Antibody Fv design against an HK97-gp10 family phage tail protein

This site asks a binder to satisfy polar and greasy surfaces side by side. On the HK97-gp10 family phage tail protein from an unclassified Nostoc, a loop with exposed backbone lies next to helices bearing tyrosines, valines and lysines. All structures and binding effects described here were computed, not measured, and remain predictions however plausible they look.

Target sequence: MFNYTIKASGPLFEGKVTTKKIIEAALKETADFAKNTVKNVTPVKSGALKSGWLTTVNRKSVTLSNSVIYAPYVEKKVQMVNRSLPVINENLQQNIAKGINKLK

Starting Fv: VH: QVELVQSGAEVKKPGESLKISCKGSGYTSGYDYIGWVRQAPGKGLEWMGEIYLDDSSTEYSPSFQGQVTISADKSISTAYLQWSSLKASDTAMYYCARLELEFPAFDYWGQGTLVTVSS VL: DIALTQPASVSGSPGQSITISCTGTSSDVGRYYGVSWYQQHPGKAPKLMIYEVDKRDSGVSNRFSGSKSGNTASLTISGLQAEDEADYYCSSLAGSNSIIVFGGGTKLTVL

Co-folded model of the target and the binder:
Amino acid sequence: MFNYTIKASGPLFEGKVTTKKIIEAALKETADFAKNTVKNVTPVKSGALKSGWLTTVNRKSVTLSNSVIYAPYVEKKVQMVNRSLPVINENLQQNIAKGINKLK
Amino acid sequence: QVELVQSGAEVKKPGESLKISCKGSGYTSGYDYIGWVRQAPGKGLEWMGEIYLDDSSTEYSPSFQGQVTISADKSISTAYLQWSSLKASDTAMYYCARLELEFPAFDYWGQGTLVTVSS
Amino acid sequence: DIALTQPASVSGSPGQSITISCTGTSSDVGRYYGVSWYQQHPGKAPKLMIYEVDKRDSGVSNRFSGSKSGNTASLTISGLQAEDEADYYCSSLAGSNSIIVFGGGTKLTVL
């Protein structure tokens, strides 16, 4: 079982209900983007590994998971998640910014 | 079509150095891992280790760590297996093989390089 | 340190089905993460036949099939032919998915 967690954290996220809702919505949108981004860089022979990607959204985080038993080995070699992190983090920042703009 | 072509057979004496090669072509994935597999005469297959051609990162079998050096030259799509001082027990067939990246298996094999070490 | 056990030899007559087993021996290797099967004729390089337990590689006859039960993977060859006479090796990941292990090999004789 492979898991990787992307956390939204920092001083701006303390104590505000509006900020918490913005972060949760941003994480949900980021989850779909992250899943598709990782799938697009996943090697394919049978397709089992590519089909095995799932996301779980929590209040402050998104977790990418893959139930294919050899997924950790492929990640060590191909870095499907590690290569995707810069664009996924950028997408999260964009989604937070969109949510902040909607308050205006 | 992926193809792996190995350097020719070698006859050596104990104590000599040796570097054998495995040149690949037809790669389509962009992630080219080459493994080395030993087969002593009349014996089975033994995984020795593997290398990522792009950045030369390596993994060695515990049985072969420190016994050989695996290296690569990305510019010519070539992996190498090297001994600093050969022993008679190094007499074997040596295969290179490409590691399939979705599923860890060797889907393409070189023709083998026979190394004979005798006094 | 070897985690995959195969019988040393197996034999069959033309037209029969035969099965070659590959058994894991420990809990740190006992889960067969994508067992693969290789065929090797004398003097030739190995050839990938089956990957991920039961998937045939491109161009491999459907007479070859793979399966798994518990800690044992099996390669089955139906309609046995003289050309199937070869050595057969199973392979899997071991050691926290960082090393590759081959079984000891099985010599198939077609009588």
């Amino acid at each position: 079982m492979f898991n990787y967690t992307i956390k939204a954290s920092g001083p701006l996220f303390e104590g505000k209900v509006t900020t918490k809702k913005i972060i949760e919505a941003a994480l949900k949108e980021t989850a779909d983007f992250a899943k598709n981004t990782v799938k697009n860089v996943t090697p394919v022979k049978s397709g089992a590994l590519k089909s095995g990607w799932l996301t779980t959204v929590n209040r402050k985080s998104v977790t990418l998971s893959n139930s294919v038993i050899y997924a950790p080995y492929v990640e060590k070699k191909v870095q499907m998640v590690n290569r995707s992190l810069p664009v996924i983090n950028e997408n999260l920042q964009q989604n937070i910014a969109k949510g902040i703009n909607k308050l205006k | 079509q992926v193809e792996l072509v190995q350097s020719g057979a070698e006859v050596k004496k104990p104590g000599e150095s040796l570097k054998i090669s495995c040149k690949g072509s037809g790669y389509t994935s962009g992630y080219d891992y080459i493994g080395w597999v030993r087969q002593a005469p009349g014996k089975g297959l033994e995984w020795m280790g593997e290398i990522y051609l792009d950045d030369s990162s390596t993994e060695y079998s515990p049985s072969f760590q420190g016994q050989v050096t695996i290296s690569a030259d990305k510019s010519i799509s070539t992996a190498y297996l090297q001994w600093s001082s050969l022993k008679a027990s190094d007499t074997a067939m040596y295969y290179c093989a490409r590691l399939e990246l979705e599923f860890p298996a060797f889907d393409y094999w070189g023709q083998g390089t026979l190394v004979t070490v005798s006094s | 340190d070897i985690a995959l056990t195969q019988p040393a030899s197996v034999s069959g007559s033309p037209g029969q089905s035969i099965t070659i087993s590959c058994t894991g021996t420990s809990s740190d290797v006992g889960r067969y993460y994508g067992v693969s099967w290789y065929q090797q004729h004398p003097g030739k390089a190995p050839k990938l036949m089956i990957y991920e337990v039961d998937k045939r590689d491109s161009g491999v006859s459907n007479r070859f099939s793979g399966s798994k039960s518990g800690n044992t993977a099996s390669l089955t060859i139906s309609g046995l032919q003289a050309e199937d006479e070869a050595d057969y090796y199973c392979s899997s990941l071991a050691g926290s998915n960082s090393i590759i292990v081959f079984g000891g090999g099985t010599k198939l004789t077609v009588l």

Numbering runs sequentially along each chain rather than following an antibody scheme. Binder residues are marked heavy or light; all others belong to the target. Each mutant was built on and compared with the baseline, the best design up to that point.

Heavy Glu102→Asp shortened a CDR-H3 side chain that hydrogen-bonded to the target backbone from Lys45 through Leu49. The mutant was a poorer predicted binder and was dropped. It had no reliable pose, but the shorter carboxylate may have struggled to reach the loop in this setting.

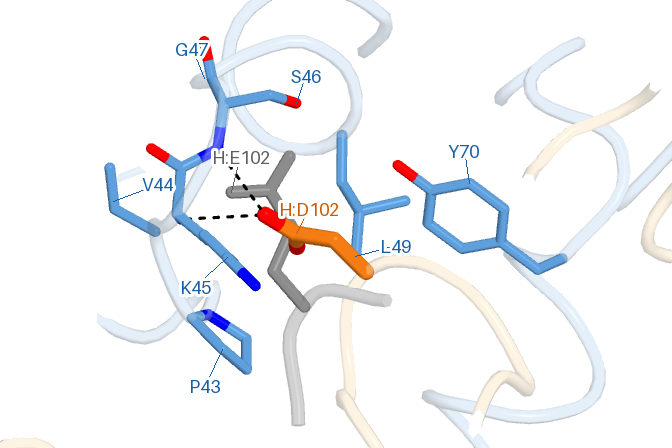
Heavy Glu102→Asp, with the old side chain gray, the new one orange, and target residues including Lys45, Ser46 and Tyr70 blue. In every panel, a dashed line is a polar contact in that particular model; the text goes by what most predictions agree on, which may be fewer bonds.

Heavy Tyr33→Trp/heavy Glu102→Leu/light Glu52→Trp replaced, respectively, hydrogen-bond partners of the Lys77 backbone, the target loop, and Ser46 and Tyr70. Predicted binding was reduced, and the baseline stood. The new contacts were uncertain. A leucine side chain cannot accept hydrogen bonds, though either bulky tryptophan could also have been responsible.

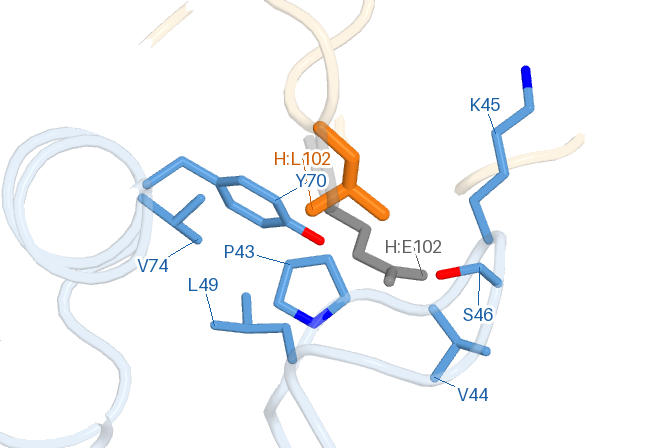
Heavy Glu102→Leu near target Pro43, Ser46 and Leu49.

Heavy Glu100→Asp/heavy Glu102→Asp/light Asn97→Asp altered residues that touched Lys45, the loop backbone and Tyr73, in that order. The mutant came out behind in the prediction and was set aside. It could not be placed confidently; lost reach was again a possible cause.

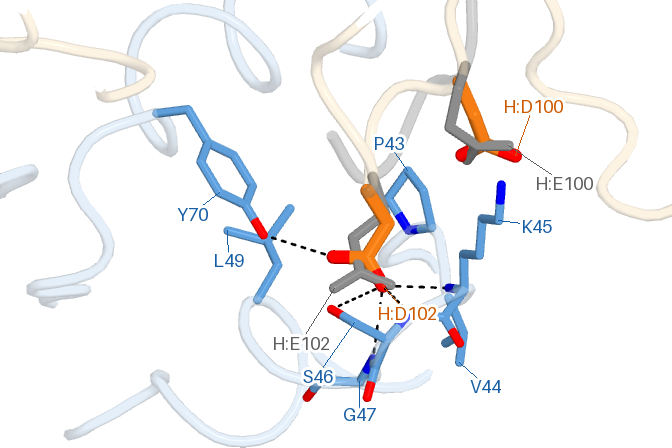
Heavy Glu100→Asp/heavy Glu102→Asp beside target Lys45, Ser46 and Gly47.

Light Ser98→Tyr enlarged a CDR-L3 residue that only grazed Tyr73 and Lys76. Predicted binding was improved, and this became the baseline. The new ring rested against Tyr73, probably burying surface that serine left open. Elsewhere, heavy Tyr31 gained a hydrogen bond to the Val41 backbone and heavy Asp107 a salt bridge to Lys45.

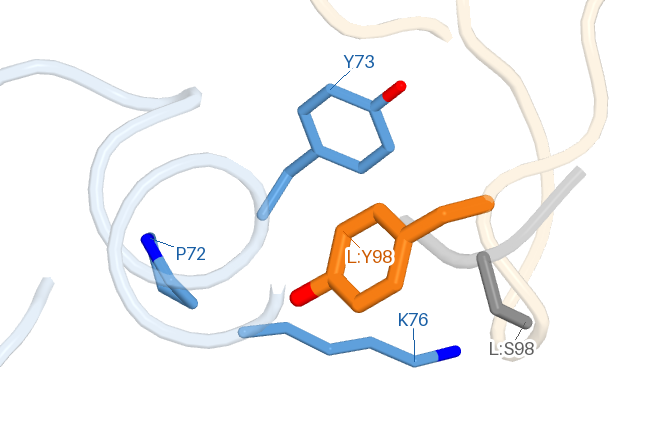
Light Ser98→Tyr with target Pro72, Tyr73 and Lys76.

Heavy Phe103→Leu/light Tyr33→Trp/light Tyr51→Phe changed aromatic residues lying against Tyr70, Ile69 and the Lys45–Ser46 stretch, respectively. Together they were predicted to impair binding, and none was kept. Without a trustworthy pose, the loss could not be traced to any one of them.

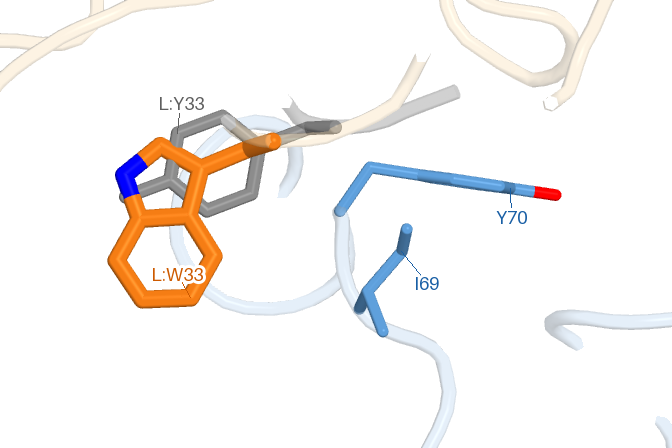
Light Tyr33→Trp beside target Ile69 and Tyr70.

Heavy Glu50→Lys/light Tyr51→Phe/light Asn97→Phe replaced the CDR-H2 salt-bridge partner of Lys77, a framework contact with Lys45 and Ser46, and a faint contact with Lys76. This was a far poorer predicted binder and was discarded. Its placement was unreliable, but putting a positive charge opposite Lys77 plausibly contributed.

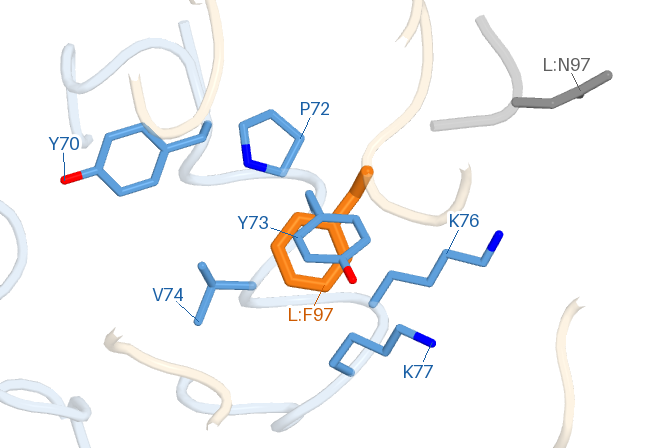
Light Asn97→Phe, overlaid on the earlier design's pose, near target Tyr73, Lys76 and Lys77.

Heavy Asp107→Tyr exchanged the CDR-H3 carboxylate paired with Lys45 for a neutral ring. Predicted binding was reduced, so aspartate stayed. No dependable geometry emerged, although the result suggested that this position needed its charge, its small size or both.

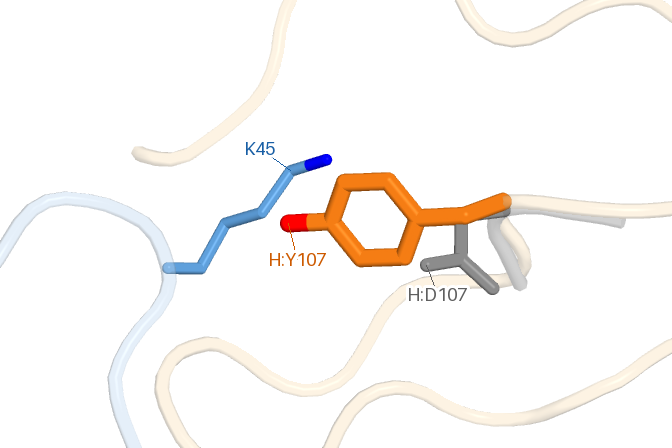
Heavy Asp107→Tyr next to target Lys45.

Heavy Gly30→Thr/heavy Glu102→Asp/heavy Phe103→Pro involved a CDR-H1 residue with no stable contact, the loop-binding glutamate, and its neighbor against Tyr70. The mutant came out far ahead in the prediction and became the baseline. Heavy Asp102 retained most of the backbone hydrogen bonds, losing that to Ala48, while adding one to Tyr70 and engaging Ser46 through its own backbone. Heavy Pro103 still met Tyr70, and heavy Thr30 made no lasting contact. Light Glu52 lost its hydrogen bond to Tyr70. Since aspartate alone had fared worse earlier, proline may have shaped CDR-H3 to suit the shorter side chain, but its effect was never isolated.

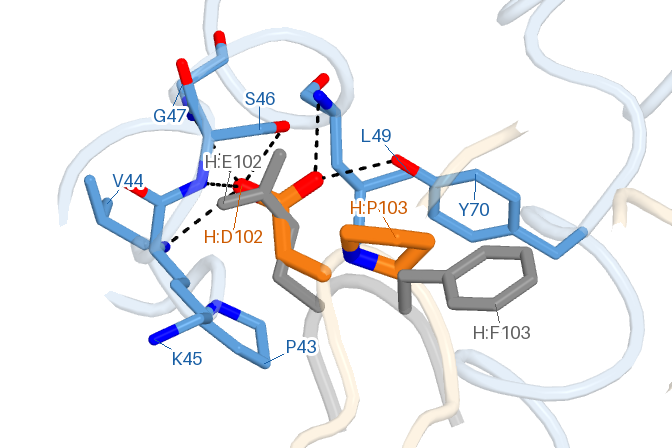
Heavy Glu102→Asp/heavy Phe103→Pro with target Ser46, Leu49 and Tyr70.

Light Asn97→Gly removed a CDR-L3 side chain that by then had no persistent contact. Predicted binding was essentially unchanged, and the baseline was retained. Glycine merely brushed Lys76, consistent with a peripheral position.

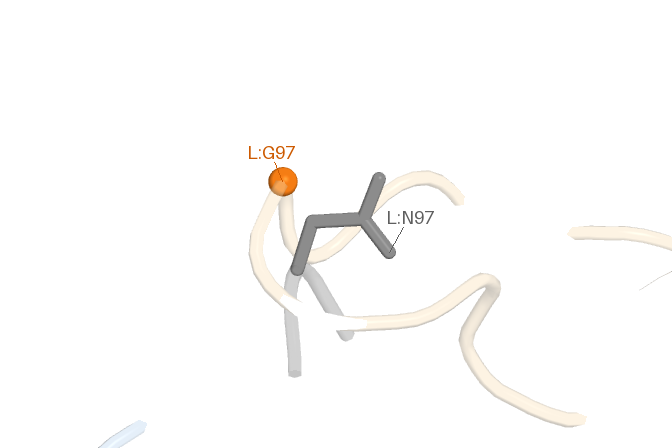
Light Asn97→Gly, with no target residue near enough to show.

Heavy Asp32→Gln/heavy Tyr33→Phe/heavy Ala105→Met changed two residues without steady contacts and a CDR-H1 tyrosine that lay against Lys77 and Val78, hydrogen-bonding to the Lys77 backbone. The result was a better predicted binder and the new baseline. Phenylalanine kept the packing without the hydrogen bond, glutamine stayed unengaged, and methionine met Lys45 as light Tyr51 lost that contact. Covering the lysine's hydrocarbon stem may have helped, though the credit belonged to the set.

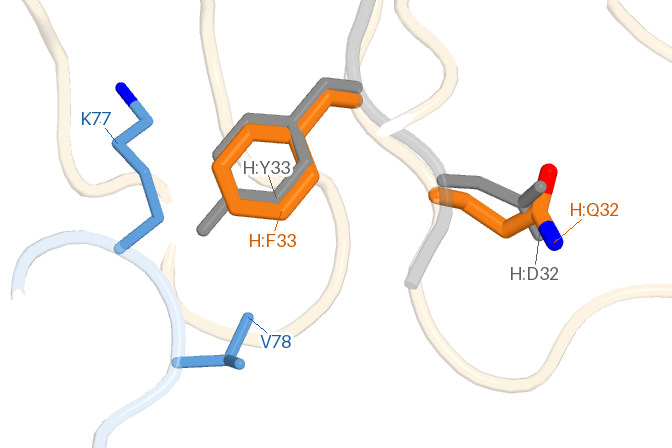
Heavy Asp32→Gln/heavy Tyr33→Phe with target Lys77 and Val78.

Light Gly34→Ser added a small side chain where CDR-L1 skimmed Ile69. The mutant came out about level in the prediction and was not adopted. Serine touched Ile69 and Tyr70 only lightly, and contacts gained elsewhere brought no evident advantage.

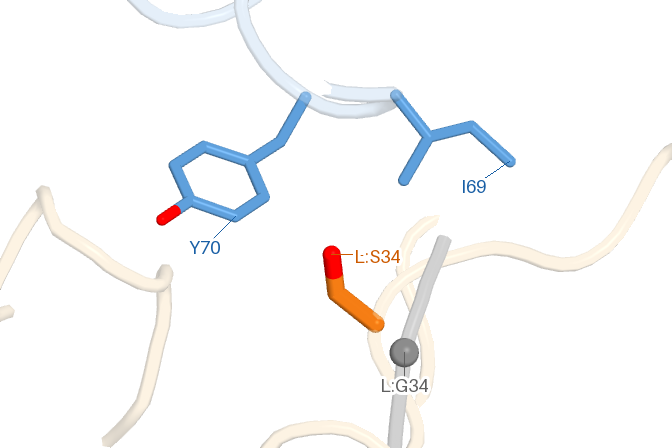
Light Gly34→Ser near target Ile69 and Tyr70.

Heavy Gln32→Asp/heavy Asp102→Glu/light Asn97→Asp altered a noncontacting residue, the loop-binding carboxylate and a marginal neighbor of Lys76. Predicted binding was about the same, leaving the baseline in place. Glutamate reached the Ala48 backbone again and kept the Tyr70 hydrogen bond, while the light Asp97 backbone bonded to Lys76. Either acid therefore seemed workable beside heavy Pro103.

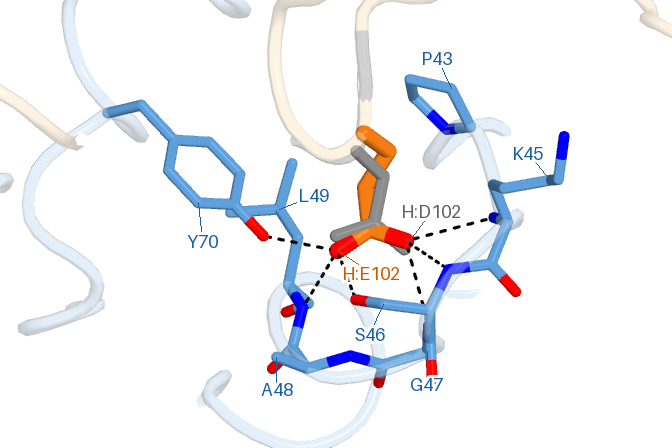
Heavy Asp102→Glu among target Ser46, Ala48 and Tyr70.

Heavy Pro104→Gly/heavy Met105→Glu/light Gly34→Met replaced the proline against Tyr70 and Tyr73, the methionine on Lys45 and the glycine near Ile69. The combination was predicted to impair binding severely and was rejected. Heavy Gly104 scarcely reached Tyr73, and heavy Asp102 lost its Leu49 packing and a hydrogen bond to Ser46. Heavy Glu105 formed a salt bridge with Lys45, and light Met34 met both tyrosines. These gains may have been outweighed by a looser CDR-H3.

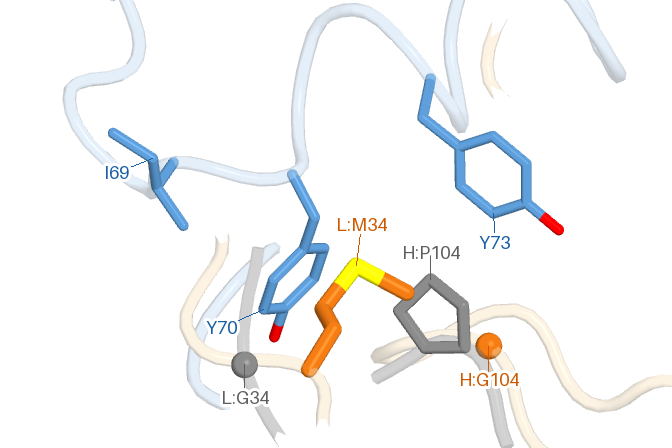
Heavy Pro104→Gly/light Gly34→Met with target Ile69, Tyr70 and Tyr73.

Heavy Gln32→Asp/heavy Met105→Ala/light Tyr98→His changed the unengaged glutamine and the side chains covering Lys45 and Tyr73. It came out behind in the prediction, and the baseline held. Aspartate and alanine made no regular contact, while histidine still met Tyr73. The smaller side chains probably buried less surface.

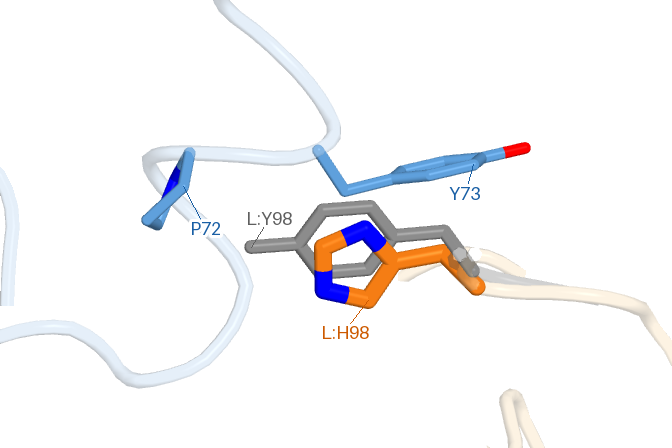
Light Tyr98→His beside target Pro72 and Tyr73.

Heavy Phe33→Tyr/heavy Met105→Ala/light Arg56→Val affected the ring on Lys77 and Val78, the methionine on Lys45 and a noncontacting CDR-L2 residue. Predicted binding was reduced, and the replacements were not kept. Tyrosine regained its hydrogen bond to the Lys77 backbone, alanine lost Lys45, and valine found no partner. This and the preceding mutant both pointed to a role for methionine, without proving it.

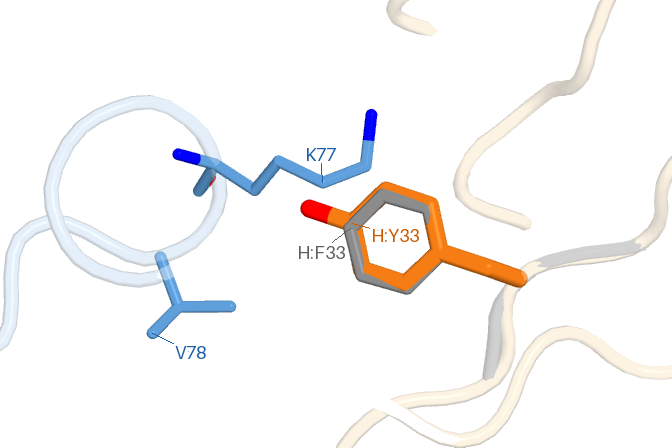
Heavy Phe33→Tyr near target Lys77 and Val78.

The best design overall carried heavy Gly30→Thr/Asp32→Gln/Tyr33→Phe/Glu102→Asp/Phe103→Pro/Ala105→Met and light Ser98→Tyr. It was a far better predicted binder than the start, with a confidently modelled interface.

Final Fv: VH: QVELVQSGAEVKKPGESLKISCKGSGYTSTYQFIGWVRQAPGKGLEWMGEIYLDDSSTEYSPSFQGQVTISADKSISTAYLQWSSLKASDTAMYYCARLELDPPMFDYWGQGTLVTVSS VL: DIALTQPASVSGSPGQSITISCTGTSSDVGRYYGVSWYQQHPGKAPKLMIYEVDKRDSGVSNRFSGSKSGNTASLTISGLQAEDEADYYCSSLAGSNYIIVFGGGTKLTVL

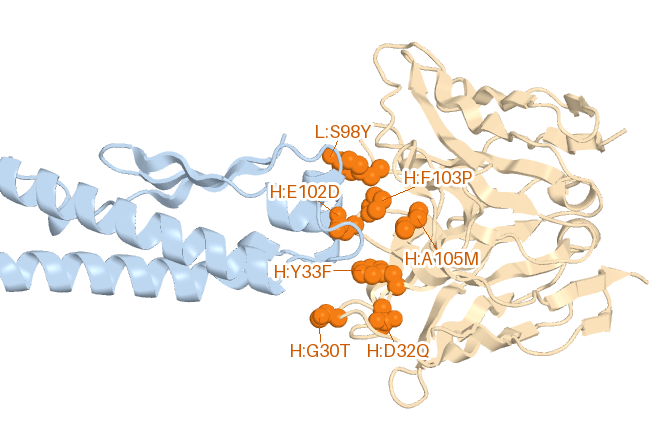
The final complex, with the target pale blue, the binder pale orange and side chains differing from the start as orange spheres.

The predictions favored a carboxylate at heavy position 102, hydrogen-bonded to the Lys45–Leu49 loop and followed by heavy Pro103 and heavy Pro104 against the target tyrosines. They favored light Tyr98 on Tyr73, and both an acid and a nonpolar partner for the contacted lysines: heavy Asp107 and heavy Met105 for Lys45, heavy Glu50 and heavy Phe33 for Lys77. Heavy Tyr31, never varied, bonded to Val41 and Arg83. Single replacements argued against tyrosine at heavy position 107 and against shortening heavy Glu102 in the original CDR-H3. Combined replacements cautioned, less directly, against leucine at heavy position 102, lysine at heavy position 50 and glycine at heavy position 104.